Engineer: The target is LuxU, a phosphorelay protein from Vibrio, and the binder is a nanobody.

Target sequence: MREWINQSQIDVLAKEIGAENIPLLLNIFVDELNAYQRRLRSEPHANQREYLQEISHALKSSAASFGAERLRGKAIELDRLAHTDLTFDLAYEVEQMLELLGQTHQRYLQLVD

Starting nanobody: QVQLQESGGGLVQAGGSLRLSCAASGNISSNNSNGWYRQAPGKEREFVASILSDGYTIYADSVKGRFTISRDNAKNTVYLQMNSLKPEDTAVYYCAVSDQQMTLTSRDYDYWGQGTQVTVSS

In silico complex, binder last:
Amino acid sequence: MREWINQSQIDVLAKEIGAENIPLLLNIFVDELNAYQRRLRSEPHANQREYLQEISHALKSSAASFGAERLRGKAIELDRLAHTDLTFDLAYEVEQMLELLGQTHQRYLQLVD
Amino acid sequence: QVQLQESGGGLVQAGGSLRLSCAASGNISSNNSNGWYRQAPGKEREFVASILSDGYTIYADSVKGRFTISRDNAKNTVYLQMNSLKPEDTAVYYCAVSDQQMTLTSRDYDYWGQGTQVTVSS
């Protein structure tokens, strides 16, 4: 079972780019998660597949960098499906991503507060 | 497919300045991010600077105040202005680009340049 927050990965990030940058970057990540969740929830049905694929591609890197392992795992899965012609249950995947975004956002928000 | 070409490296005396350029060709997302990394002989590749898709810049402590990353989106070119150079800045400098708006670790960049040598003599 993947972690919500992999602190070891945050420590790796801090070593690579400087610990002083971490608080601001975490706030940027928190704002991203909130924005993705809000737009995915309000996105018209006709555009949901495209937006879900867009944020899944973006989250592969940002979630990995901050150690959001559960969110990263779903992002990788959905990004791979976007490169195939396989169909998937869009309504189900939107709800799964919304749950992951909300739970990840809540936990990272507590981390920076 | 994206191809990156660094330029502007060379030999410079300590205290001097160099400006590196990284020109990108091919299709790059408008939400891309760029980074500069360096690798000295016998050392691991290390982070130097990055610029996120929204223009936010990040610097390693060792270069903060001396190096400036910037981007010209019209030319698809990223720059690294290096001032007050020290012998320990000697390395091969690599640029990288990702089509993601925030890429913060070297393993997550999609495309890398071939590198340009910077040598700082004492």

Where is the site?

Analyst: On LuxU's helices, where hydrophobic residues such as L13, L25, I28 and F66 lie among polar ones such as E16, H57 and S65. Numbering is sequential along each chain, with no antibody scheme. Every structure and outcome here is computed, not measured. Each trial is compared with the template, the best design so far.

Engineer: What does T105->I do, in the nanobody's CDR3?

Analyst: It brings a predicted gain and becomes the template. Threonine only grazes the target, whereas isoleucine rests against LuxU's L13 and E16. The larger side chain probably fills that space better, although the binder's T103 loses a hydrogen bond to target S61.

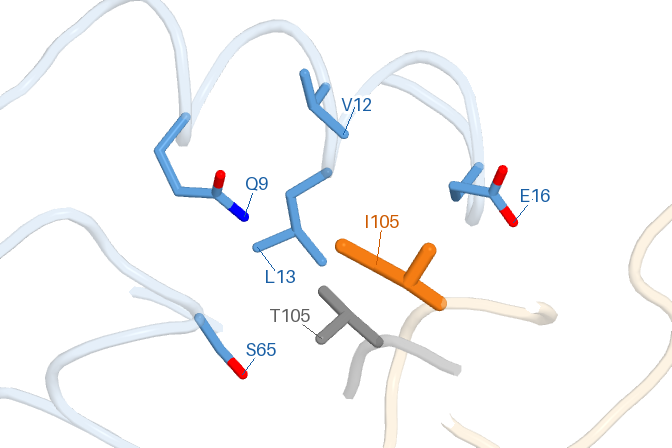
T105->I near LuxU's L13 and E16, with the old side chain gray, the new one orange and target residues blue. Each close-up shows one of several predicted models, with close polar atoms joined by dashes; the text counts only contacts that most of the models share.

Engineer: And I105->L?

Analyst: Leucine is superior by the score and is carried forward. Both isomers touch target L13 and E16, so the contacts don't explain the difference.

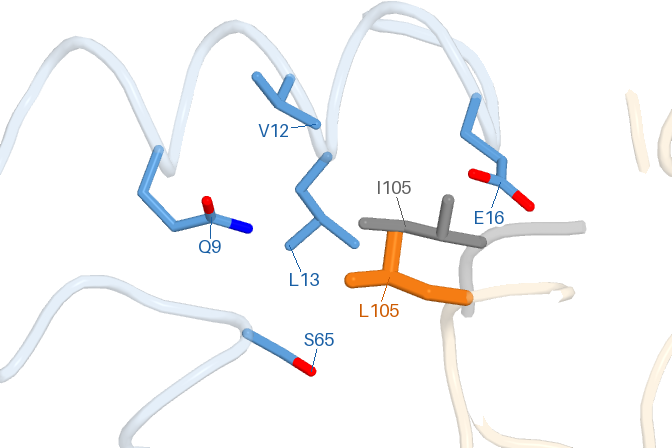
I105->L beside LuxU's V12, L13 and E16.

Engineer: What about I58->E in CDR2 with L104->R in CDR3?

Analyst: The pair is predicted to weaken binding greatly, so the template stays. I58 lies against target N21 and L25, and L104 against L13, L25 and F66. With charges replacing both nonpolar side chains, the nanobody cannot be placed reliably. This trial alone can't divide the blame.

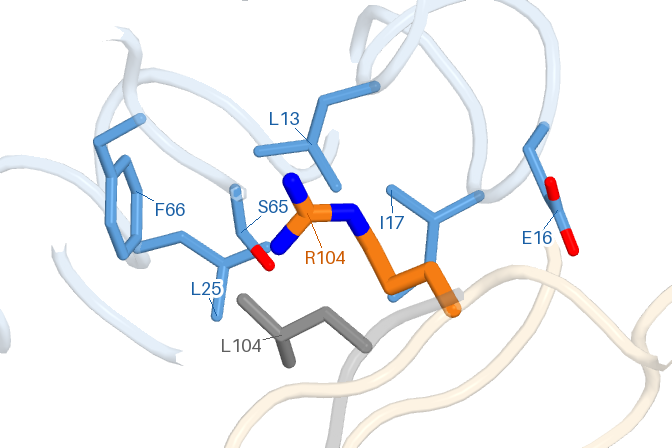
L104->R from the double variant, laid onto the template's pose near LuxU's L13, L25 and F66.

Engineer: And L104->R alone?

Analyst: That is also a large predicted loss, and it is dropped. Again there is no dependable pose from which to read contacts. The likely cause is that leucine's hydrophobic patch on LuxU cannot accommodate a long, charged side chain, which is costly to take out of water.

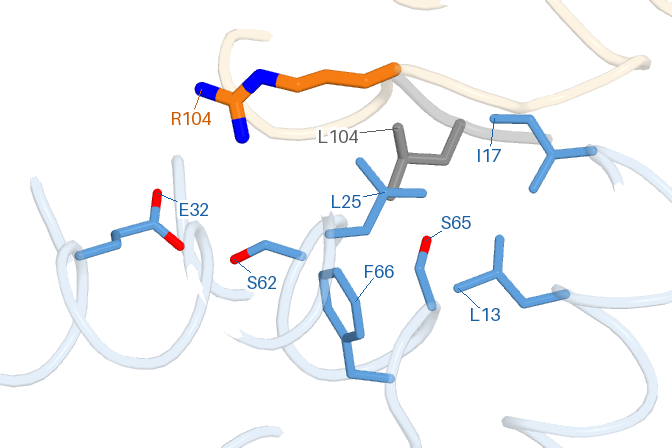
L104->R laid onto the template's pose, among LuxU's L13, I17, L25 and F66.

Engineer: How does Q100->T in CDR3 fare?

Analyst: The predicted effect is neutral, and the template keeps glutamine. Threonine still touches target H57 but gives up the hydrogen bond to it and the contact with S61. Gains elsewhere may compensate, including a hydrogen bond from the binder's Y37 to target E16.

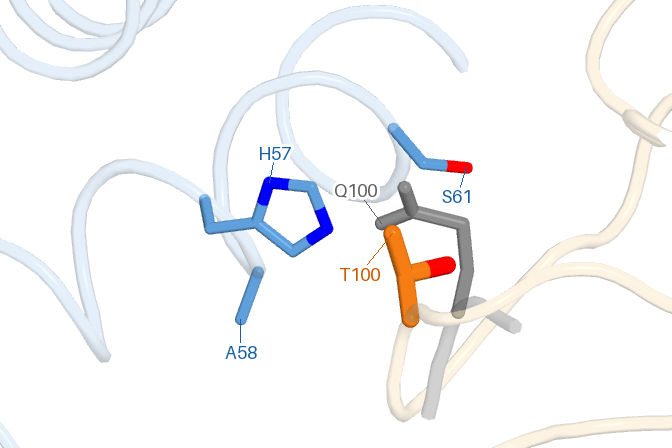
Q100->T beside LuxU's H57, A58 and S61.

Engineer: What happens with L105->K?

Analyst: It is far inferior by the score, so leucine stays. Lysine keeps the contacts with target L13 and E16, reaches S65 and hydrogen-bonds to Q9. The binder's S106 loses a hydrogen bond to E16, but other polar contacts form, so the contacts don't account for so large a drop.

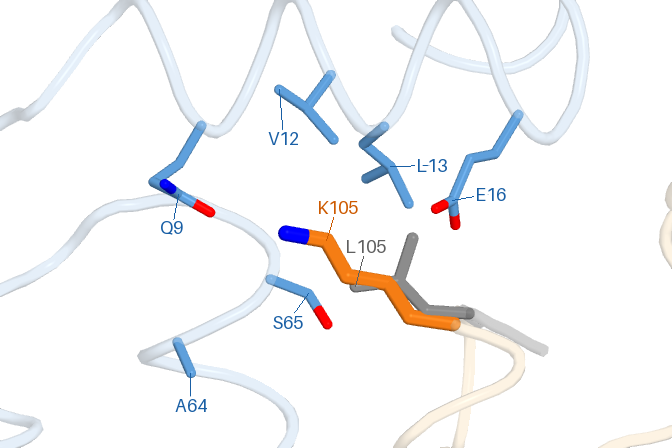
L105->K with LuxU's Q9, L13, E16 and S65.

Engineer: And L105->R?

Analyst: It is about level by the score and isn't adopted. Arginine leaves target L13 and E16 for A64 and S65, near the similarly charged R72. Since arginine is tolerated, positive charge alone is unlikely to explain the lysine result.

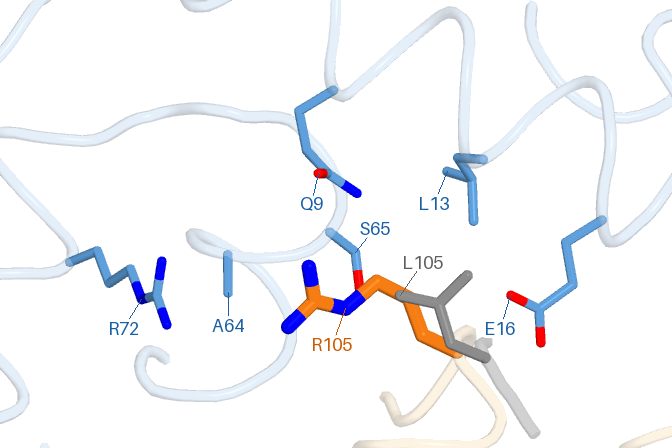
L105->R with LuxU's A64, S65 and R72.

Engineer: What does M102->L do, also in CDR3?

Analyst: The predicted effect is negative, and methionine stays. The backbone hydrogen bond to target S61 survives, but the side chain now meets S62 instead of F66. Shorter, branched leucine may be unable to reach the aromatic ring.

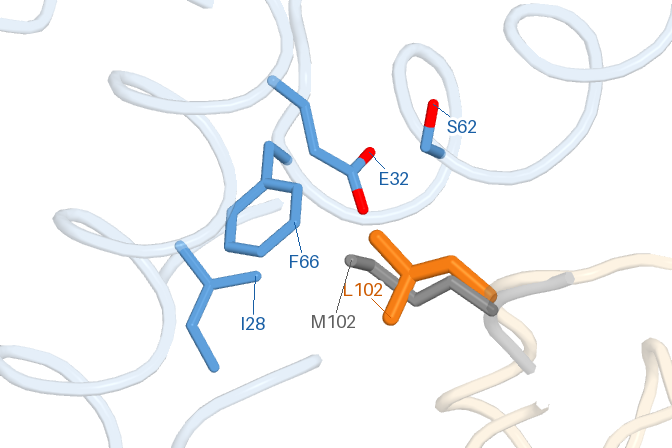
M102->L near LuxU's S62 and F66.

Engineer: What about Q100->G?

Analyst: It gives a predicted loss and is discarded. Glutamine lies against target H57 and S61 and hydrogen-bonds to H57, while glycine makes no lasting contact and may loosen the loop. The binder's K64 also loses its hydrogen bond to target N21.

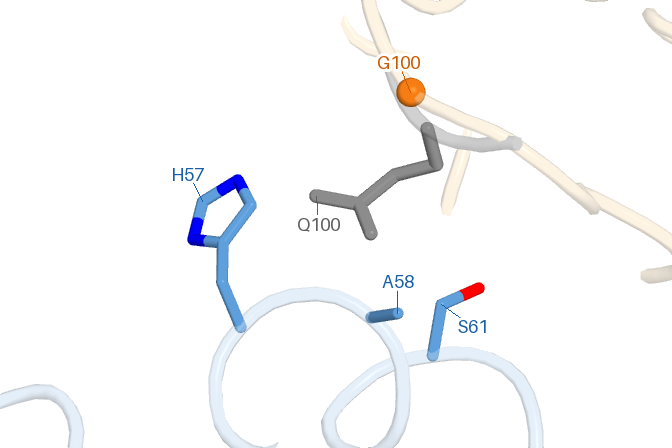
Q100->G beside LuxU's H57, A58 and S61.

Engineer: And M102->W?

Analyst: Tryptophan is predicted to weaken binding, so the template holds. It keeps target F66 and adds I28, E32 and S62, but the backbone hydrogen bond to S61 disappears. The bulky ring may displace the loop, so touching more residues need not mean a better fit.

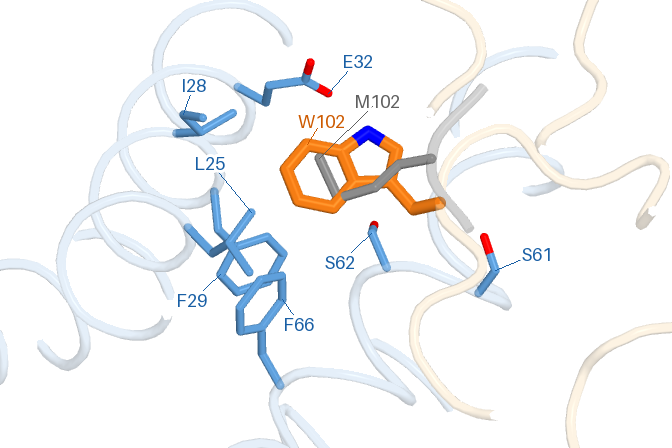
M102->W among LuxU's I28, E32, S61, S62 and F66.

Engineer: How about L104->V with S106->R, both in CDR3?

Analyst: The pair is inferior by the score, and neither is kept. Valine retains target L13 and L25 but falls short of F66. Arginine preserves the backbone hydrogen bond to target E16 but lacks serine's additional one. Either loss could matter.

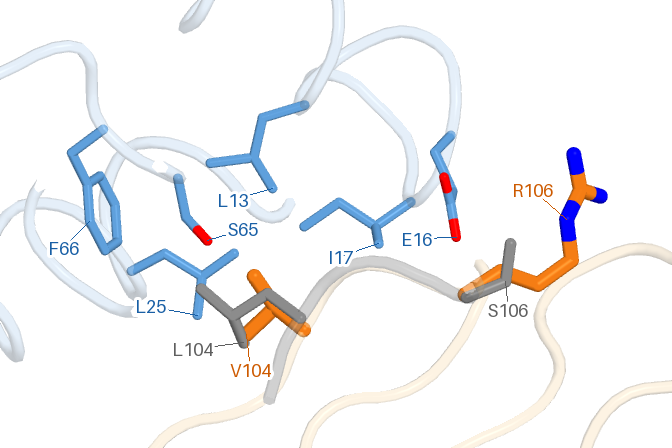
L104->V and S106->R near LuxU's L13, E16, L25 and F66.

Engineer: What comes of Y56->L in CDR2 with L105->Q?

Analyst: A predicted gain, and both enter the template. Position 56 lets go of target L24 but keeps I28. Glutamine at 105 maintains the contacts with target L13 and E16 and adds hydrogen bonds to E16 and S65, though the binder's K64 and S106 lose hydrogen bonds. A neutral amide on a nonpolar stem plausibly suits this mixed surface, but neither edit is tested alone.

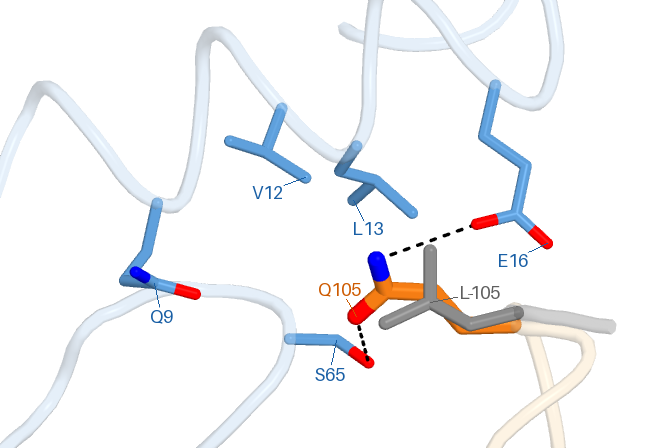
L105->Q beside LuxU's L13, E16 and S65.

Engineer: What about S29->F in CDR1, L52->I and L56->N in CDR2, and Q100->T together?

Analyst: The set is predicted to strengthen binding and becomes the template. I52 reaches target I28, where leucine had no stable contact, and N56 keeps touching I28. T100 trades a hydrogen bond to target S61 for contact with A58, and the binder's M102 picks up target F29. Binder position 29 has no lasting contact before or after. No single edit can take the credit, and Q100->T alone is neutral in an earlier template.

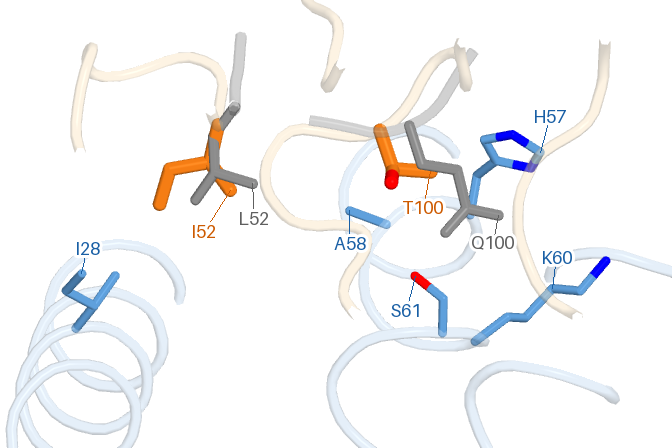
Q100->T and L52->I with LuxU's I28, H57, A58 and S61.

Engineer: And Q101->R in CDR3?

Analyst: Predicted binding is about unchanged, so glutamine stays. It only brushes the target, while arginine forms a salt bridge with LuxU's E32. However, the binder's M102 loses target F66, which may cancel the benefit.

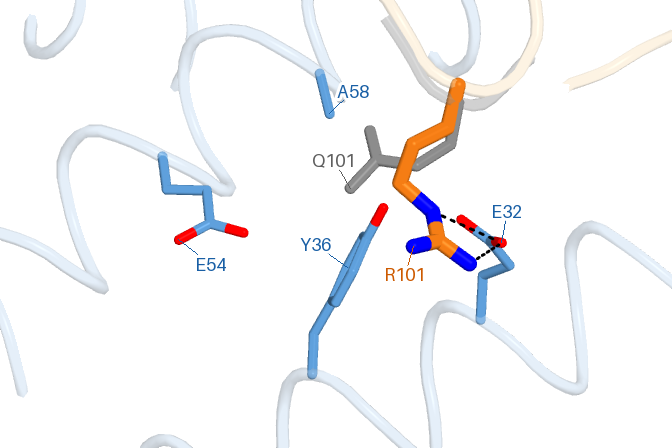
Q101->R near LuxU's E32, Y36, E54 and A58.

Engineer: What does S98->G do, early in CDR3?

Analyst: It brings neither a predicted gain nor a loss, and it isn't kept. Neither residue engages the target consistently. Elsewhere, the framework's Y37 and F47 gain contacts with target E16, while the binder's M102 loses F66.

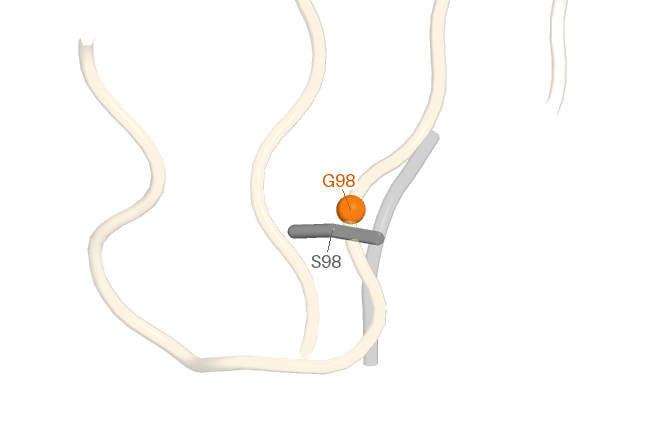
S98->G, with no target residue close enough to be drawn.

Engineer: And T100->L with R107->I, both in CDR3?

Analyst: The predicted effect is negative, so the template stands. Position 100 shifts from target A58 to H57, and position 107 loses its faint contacts with Q9, A64 and S65. The binder's I58 and L104 both gain target I17, so the contacts offer no clear explanation, and the edits can't be separated.

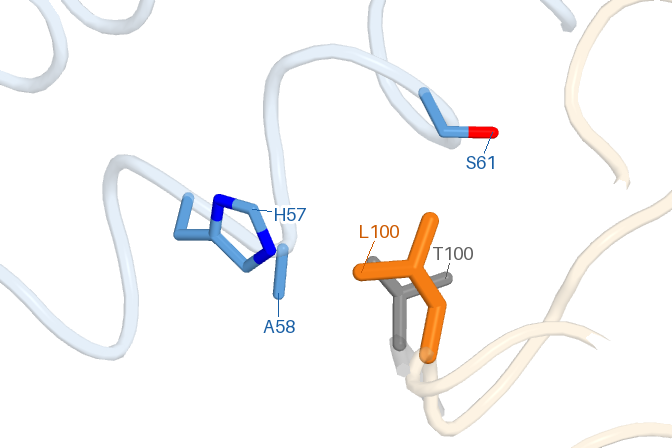
T100->L beside LuxU's H57, A58 and S61.

Engineer: Which design is best overall?

Analyst: The one carrying S29->F, L52->I, Y56->N, Q100->T and T105->Q. It is far superior to the start by the score, and its interface is predicted with confidence.

Final sequence: QVQLQESGGGLVQAGGSLRLSCAASGNIFSNNSNGWYRQAPGKEREFVASIISDGNTIYADSVKGRFTISRDNAKNTVYLQMNSLKPEDTAVYYCAVSDTQMTLQSRDYDYWGQGTQVTVSS

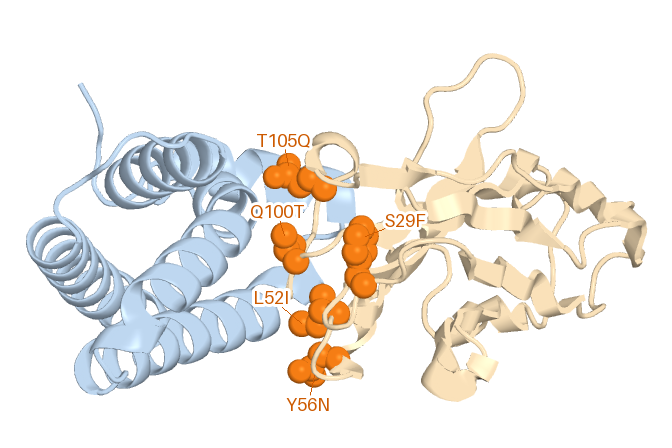
The whole final complex, with LuxU pale blue, the nanobody pale orange and side chains that differ from the start as orange spheres.

Engineer: So what does this target want from a binder?

Analyst: The predictions favor a hydrophobic center supplied by CDR3: leucine at 104 against target L13, L25 and F66, and flexible methionine at 102 against I28, F29 and F66. At 105, leucine outranks isoleucine and threonine, while the best design uses glutamine, which keeps similar contacts and hydrogen-bonds to target E16 and S65. Position 100 appears to need a side chain, with glutamine or threonine serving near target H57 and A58.

Around that center, the binder's I52 and N56 meet target I28, and its I58 meets N21 and L25. Polar links, untested by edits, join binder D99 to target H57, the Y59 backbone to N21, and K64 to E20.

The predictions disfavor arginine at 104 and lysine at 105 most strongly, followed by leucine or tryptophan at 102 and glycine at 100. They also suggest judging any added contact, even a salt bridge, against what the rest of the loop gives up.